Researcher: The target is an acyl-CoA thioesterase from Streptomyces tsukubensis: MAPYTFPCRLRWSDMDMNRHINNALYATFLEESRLSMFADLVPEDPRVRMVNNFLVAEQSMKFTRQLVYRPEPVSVIMSVAEVRAAAFTLECEIRDEEHTYLTAETLIVAFDLAMNRVRRLTDGEIRSLSRYQG

The starting design is a 65-residue minibinder: MSTYIAEVTKNGKTVIATLIDGELSVRERFDYFAPDGELSASLEVDDDIETPERLLALALQMVNR

Computed backbone of the complex, before any changes:
Amino acid sequence: MAPYTFPCRLRWSDMDMNRHINNALYATFLEESRLSMFADLVPEDPRVRMVNNFLVAEQSMKFTRQLVYRPEPVSVIMSVAEVRAAAFTLECEIRDEEHTYLTAETLIVAFDLAMNRVRRLTDGEIRSLSRYQG
Amino acid sequence: MSTYIAEVTKNGKTVIATLIDGELSVRERFDYFAPDGELSASLEVDDDIETPERLLALALQMVNR
């Protein structure tokens, strides 16, 4: 029932000509946080890891406040909202103590790279996801 | 009321960026089985406010990511 929190460091070069963090980079921030969260979902066996993957099917983002570079990280906060047989939804927020900069919803599909098809979530994956379910 | 919609599709990825009454949002949809294709893009504007060229640029930037 606890969300996953990823500290996301910004870089000066992330700012565009408008002196704000480039809006396209928020998708990268979400991806980095998602990969960090997925560490427990990937088995230690490299052969299994190579064939079990997660793909983004859809992602919605609302940009609620422009972000300016600062040395302190922002937080990417993610919770699992819905778990299906072969997919799950992440609800995401990028914020600090004072403001929310972005909200997002990401639909993730479990995929089998060797068979090139959608697969069911494993029982281990479902248990891992339940740790972050809201 | 102002509404700007930029939609770009490339190689099975569709990005829809909208700016409605100052509220910016983006929706991304991925079709991993779509064949590679040419870029398609559209821009909708419902009034005579300064063009949202930055909205189309954002959609193009994200579709290429």

How does it sit?

Modeller: All structures and outcomes here are computed by comparing predicted interfaces, and none is measured. The binder's third strand pairs with a target strand, its Leu24, Val26, Glu28 and Phe30 making backbone hydrogen bonds to the target's Phe63, Met61, Gln59 and Ala57, respectively. In the following loop, Tyr32 and Phe33 reach the target's Leu55, Val56 and Phe111. The binder's helix lays Leu58, Gln61 and Met62 against the target's Ala24, while Arg65 forms a salt bridge with the target's Glu31.

Researcher: What does S40P do?

Modeller: It is expected to hurt. Position 40, in the binder's fourth strand, has no lasting target contact as serine or proline. Proline lacks a backbone NH and may disturb the binder's own sheet. The starting design remains the running best.

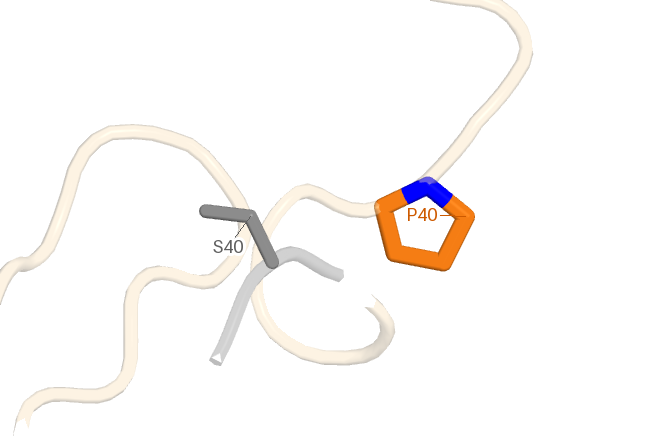
S40P, with the old binder laid onto the new pose, the old side chain gray and the new one orange; target residues, blue in close-ups, are too distant to appear. These views use one predicted model apiece and draw its polar contacts as dashes; the text goes by what most predictions agree on, which may be fewer bonds.

Researcher: And L24Y/F30Y, on the pairing strand?

Modeller: The pair is predicted to be tolerated, with no gain to carry forward. Both tyrosines keep the backbone bonds and packing of their predecessors, Tyr24 with the target's Phe63 and Tyr30 with its Val56 and Ala57. Binder Glu28 loses touch with target Met61. These sites seem to have room for a hydroxyl-bearing ring.

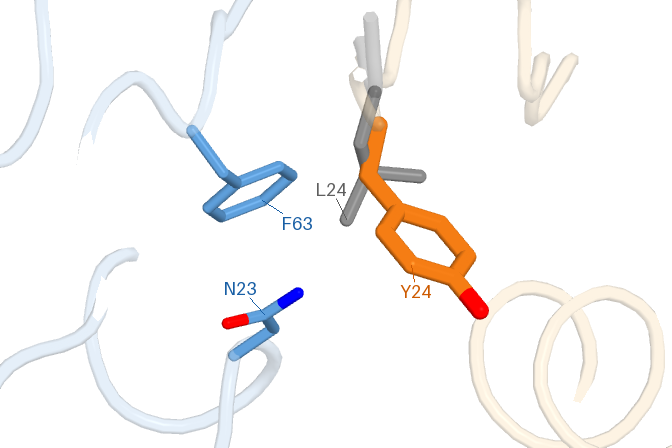
L24Y beside the target's Asn23 and Phe63.

Researcher: What about D36P/E53A?

Modeller: This mutant is a better predicted binder and becomes the running best. Neither loop position 36 nor helix position 53 steadily touches the target, before or after, so contacts don't explain it. Proline might stiffen the loop, alanine suits helices, and both remove negative charge, but neither swap can be credited alone.

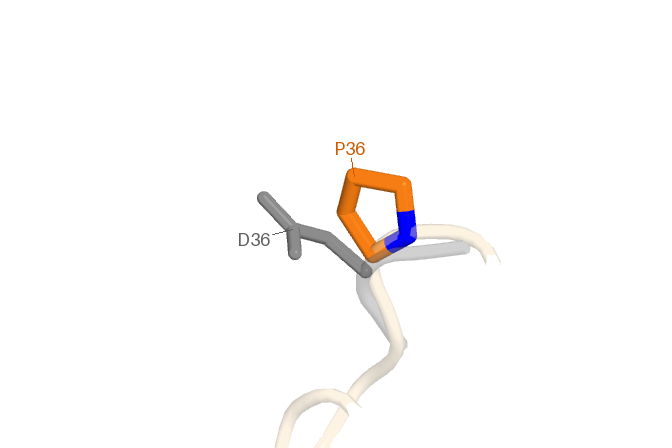
D36P, with no target residue close enough to draw.

Researcher: On that background, how does S40V/Q61E fare?

Modeller: It is predicted to be severely damaging, leaving no reliable docked arrangement. In the running best, Ser40 makes no steady contact, while the binder's Gln61 hydrogen-bonds to target Asn22 and rests on Ala24. Glutamate adds a charge there, but this pair alone can't show which swap is responsible.

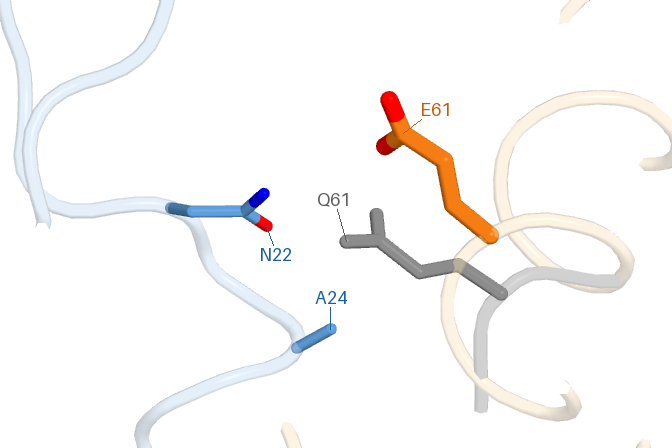
Q61E near the target's Asn22 and Ala24, with the mutant laid onto the earlier pose.

Researcher: What happens with V26W/Q61N?

Modeller: Predicted binding is greatly impaired, and the binder has no convincing placement. Val26 ordinarily fits against the target's Met61 and Phe63, where tryptophan may be too bulky. Asparagine at binder position 61 could also be too short to reach target Asn22.

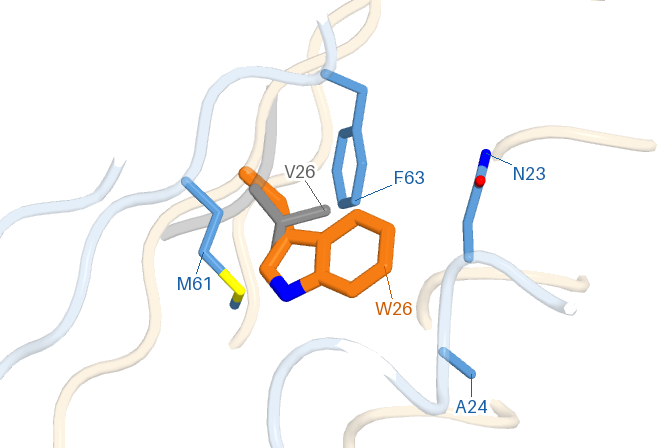
V26W with the target's Asn23, Ala24, Met61 and Phe63.

Researcher: And E23T/Q61E?

Modeller: That is expected to hurt badly, again without a trustworthy pose. Binder Glu23 precedes the paired stretch and has no steady target contact to lose. Whether the trouble lies there, in the charge near target Asn22, or in the combination is unclear.

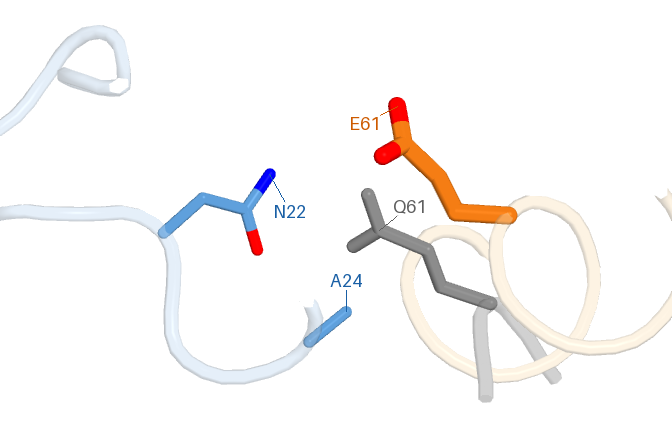
Q61E beside the target's Asn22 and Ala24.

Researcher: What does S40V do alone?

Modeller: It gives a far poorer predicted binder, with no dependable pose, so this swap could account for the S40V/Q61E result. Ser40 has no direct contact that explains this. Since proline also hurts, I infer that the binder's structure favors something small and polar here.

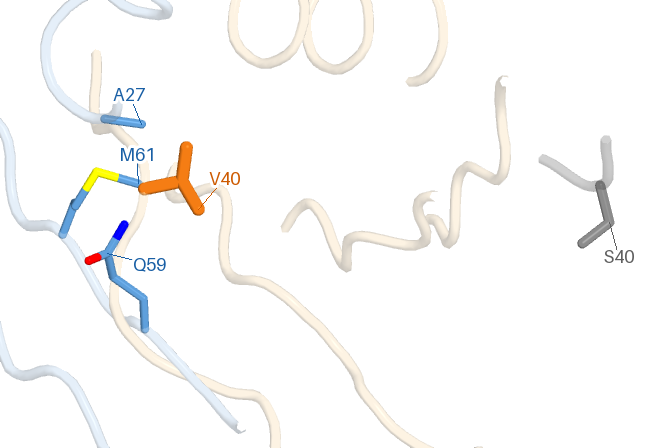
S40V with the target's Ala27, Gln59 and Met61, the mutant laid onto the earlier pose.

Researcher: How about E23V/F30N?

Modeller: The pair is predicted to be highly damaging, and the docking becomes uncertain. Asparagine is a small, polar replacement for the ring that covers the target's Val56 and Ala57. However, both mutants with a beta-branched residue at binder position 23 lose their pose, so valine may contribute.

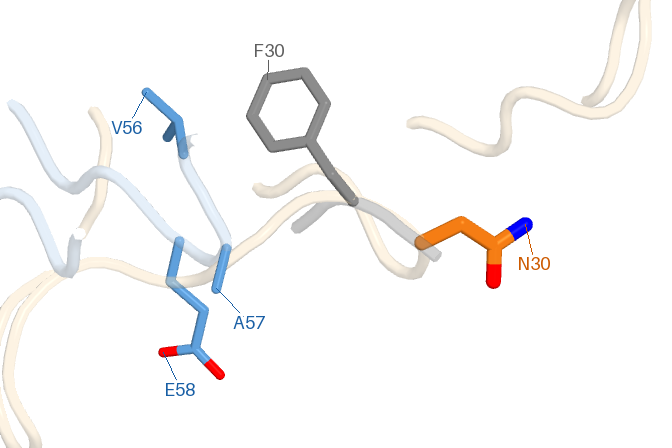
F30N near the target's Val56, Ala57 and Glu58, with the mutant laid onto the earlier pose.

Researcher: And F30L/L58V?

Modeller: This is predicted to impair binding. Leu30 keeps the backbone bond to target Ala57 but loses the packing against it and Val56. In the helix, Leu58 lies against the target's Asn23 and Ala24, whereas Val58 only grazes Asn23. Binder Glu28 shifts its packing from target Met61 to Gln59, and binder Met62 gains contact with Asn23 and Phe63. Those adjustments apparently don't make up for the smaller side chains.

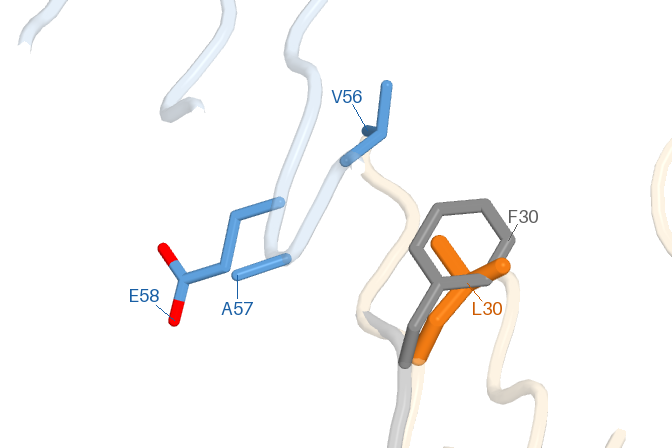
F30L beside the target's Val56, Ala57 and Glu58.

Researcher: What is the effect of S25F/V26L?

Modeller: Predicted binding is about the same, so the running best stands. Phe25 touches the target's Lys62, as serine does, and Leu26 keeps valine's backbone bond and its contacts with target Met61 and Phe63. The binder's Glu28 and Met62 both come away from Met61, so the extra bulk may simply displace other packing.

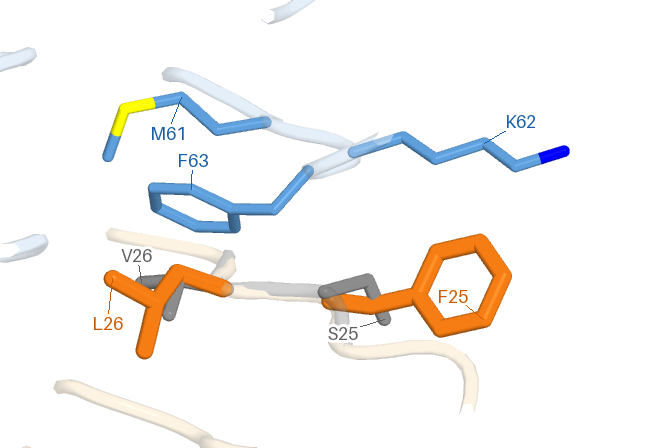
S25F and V26L with the target's Met61, Lys62 and Phe63.

Researcher: What about Q61E by itself?

Modeller: It is predicted to be neutral and isn't kept. Glutamate has nearly glutamine's shape and preserves both the hydrogen bond to target Asn22 and the contact with Ala24. That points to S40V and E23T as the likely problems in the earlier pairs, though E23T isn't isolated.

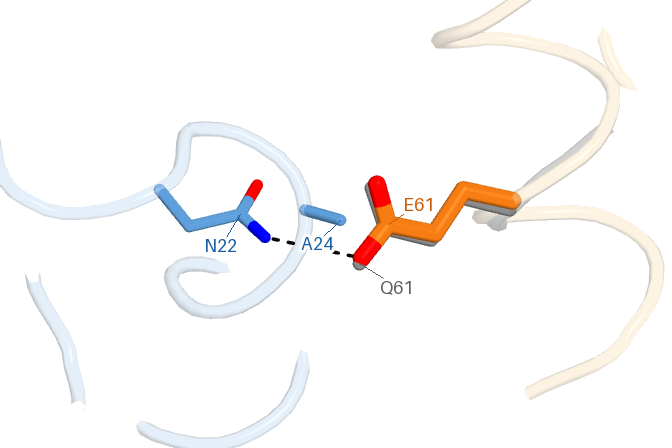
Q61E next to the target's Asn22 and Ala24.

Researcher: And Y32T, in the loop?

Modeller: The result is a poorer predicted binder. Tyr32 covers the target's Leu55 and Val56 and hydrogen-bonds to the Val56 backbone, while threonine retains only the Leu55 contact. It has a hydroxyl too, but probably lacks the reach and broad surface of the ring.

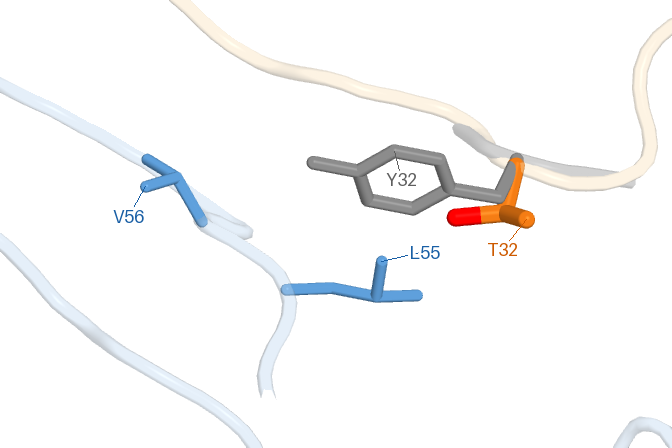
Y32T with the target's Leu55 and Val56.

Researcher: How does R29Y/F33Y do?

Modeller: It is expected to hurt greatly, with no credible complex emerging. In the running best, Arg29 lies against the target's Glu58 and Phe33 against its Phe111. One swap removes a positive charge beside an acid, and the other adds a polar group at an aromatic contact. Either could be costly.

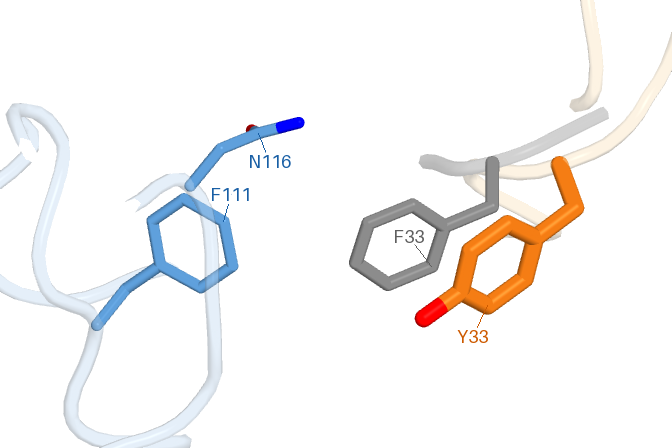
F33Y near the target's Phe111 and Asn116, with the mutant laid onto the earlier pose.

Researcher: What does S25N change?

Modeller: Predicted binding is essentially unchanged, and the swap isn't adopted. Asparagine keeps the contact with target Lys62, which binder Glu23 now touches too. With serine, asparagine and phenylalanine all accommodated, position 25 looks undemanding.

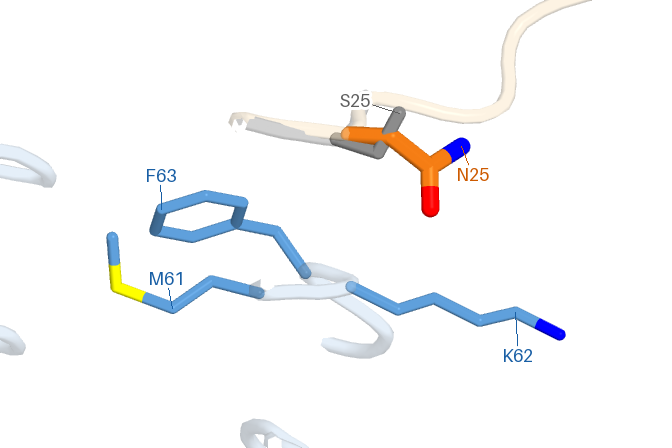
S25N beside the target's Met61, Lys62 and Phe63.

Researcher: And P52G, in the helix?

Modeller: It is predicted to improve binding greatly, and joins D36P/E53A in the running best. Neither proline nor glycine steadily touches the target, so the contacts offer no explanation. Removing the rigid ring might let the helix settle more favorably, but that is conjecture.

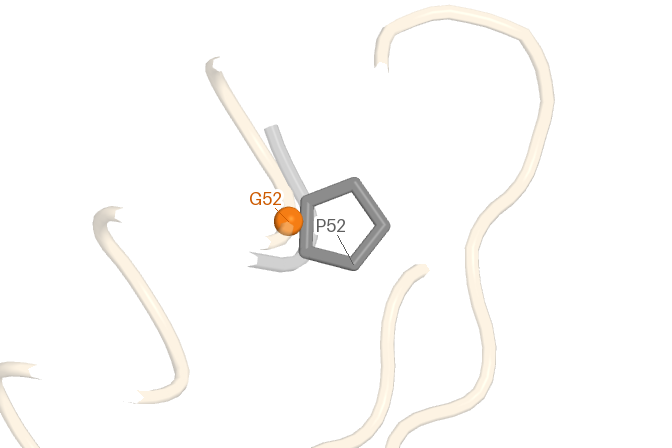
P52G, with no target residue near enough to draw.

Researcher: From there, what about N11D/Q61E?

Modeller: These swaps are predicted to be tolerated, but no more, and are set aside. Loop position 11 stays clear of the target. Binder Gln61 now only rests on target Ala24; glutamate adds back the hydrogen bond to Asn22, and binder Arg65 also meets Ala24. Extra contacts need not mean better predicted binding.

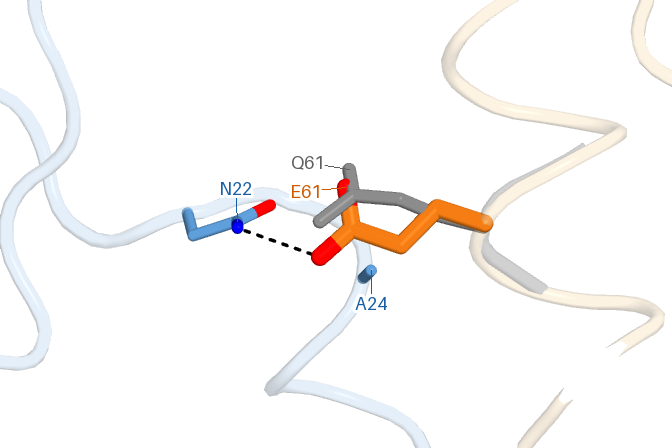
Q61E with the target's Asn22 and Ala24.

Researcher: How does S40V/Q61E behave with Gly52 present?

Modeller: It remains a far poorer predicted binder. The pose shifts, position 40 still has no steady contact, and binder position 61 leaves target Ala24. The binder's Arg29 and Phe33 also lose the target's Glu58 and Phe111. Valine is the likelier cause, given its effect alone.

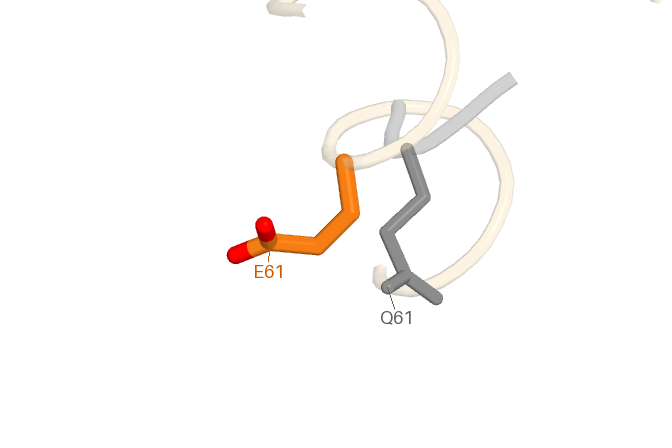
Q61E, with the old binder laid onto the new pose and no target residue close enough to draw.

Researcher: And I49L/Q61E?

Modeller: It is expected neither to help nor to hurt, so it isn't kept. Helix position 49 has no steady target contact with either side chain. Binder Glu61 again bonds to target Asn22 and touches Ala24, as Arg65 now does too, without evident benefit.

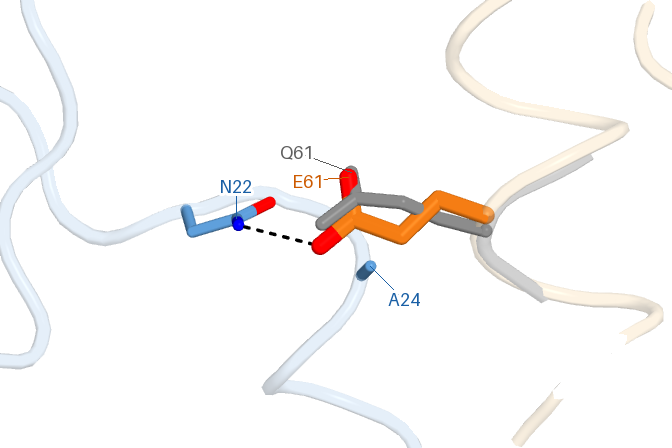
Q61E alongside the target's Asn22 and Ala24.

Researcher: Which design comes out best overall?

Modeller: The one carrying D36P/P52G/E53A, a far better predicted binder than the start, with a confidently modelled interface: MSTYIAEVTKNGKTVIATLIDGELSVRERFDYFAPPGELSASLEVDDDIETGARLLALALQMVNR

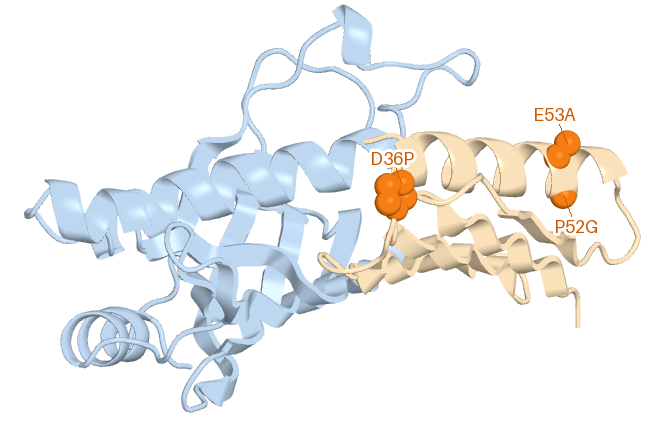
The whole final complex, with the target pale blue, the binder pale orange and the side chains that differ from the start as orange spheres.

Researcher: What does this target want from a binder?

Modeller: The predictions favor a strand paired along the target's Ala57 to Phe63, through binder positions 24, 26, 28 and 30. They suit leucine or tyrosine at 24, a modest aliphatic side chain at 26, and aromatic rings at 30 and 32 over the target's Leu55 to Ala57. They support keeping Glu28 for its hydrogen bond to target Gln59, Arg27 and Arg29 beside target Glu58, and Phe33 against target Phe111. Facing the target's helix, they favor Leu58, Met62, and glutamine or glutamate at 61 around Ala24, with Arg65 bonding to Thr28 and Glu31.

They disfavor valine or proline at binder position 40 and threonine at 32. On evidence from paired swaps only, they also warn against smaller residues at 30 and 58, tryptophan at 26, and threonine or valine at 23. The predicted gains all come from positions without steady target contact, Gly52 and the Pro36/Ala53 pair, so the predictions favor preserving the interface while tuning the scaffold behind it.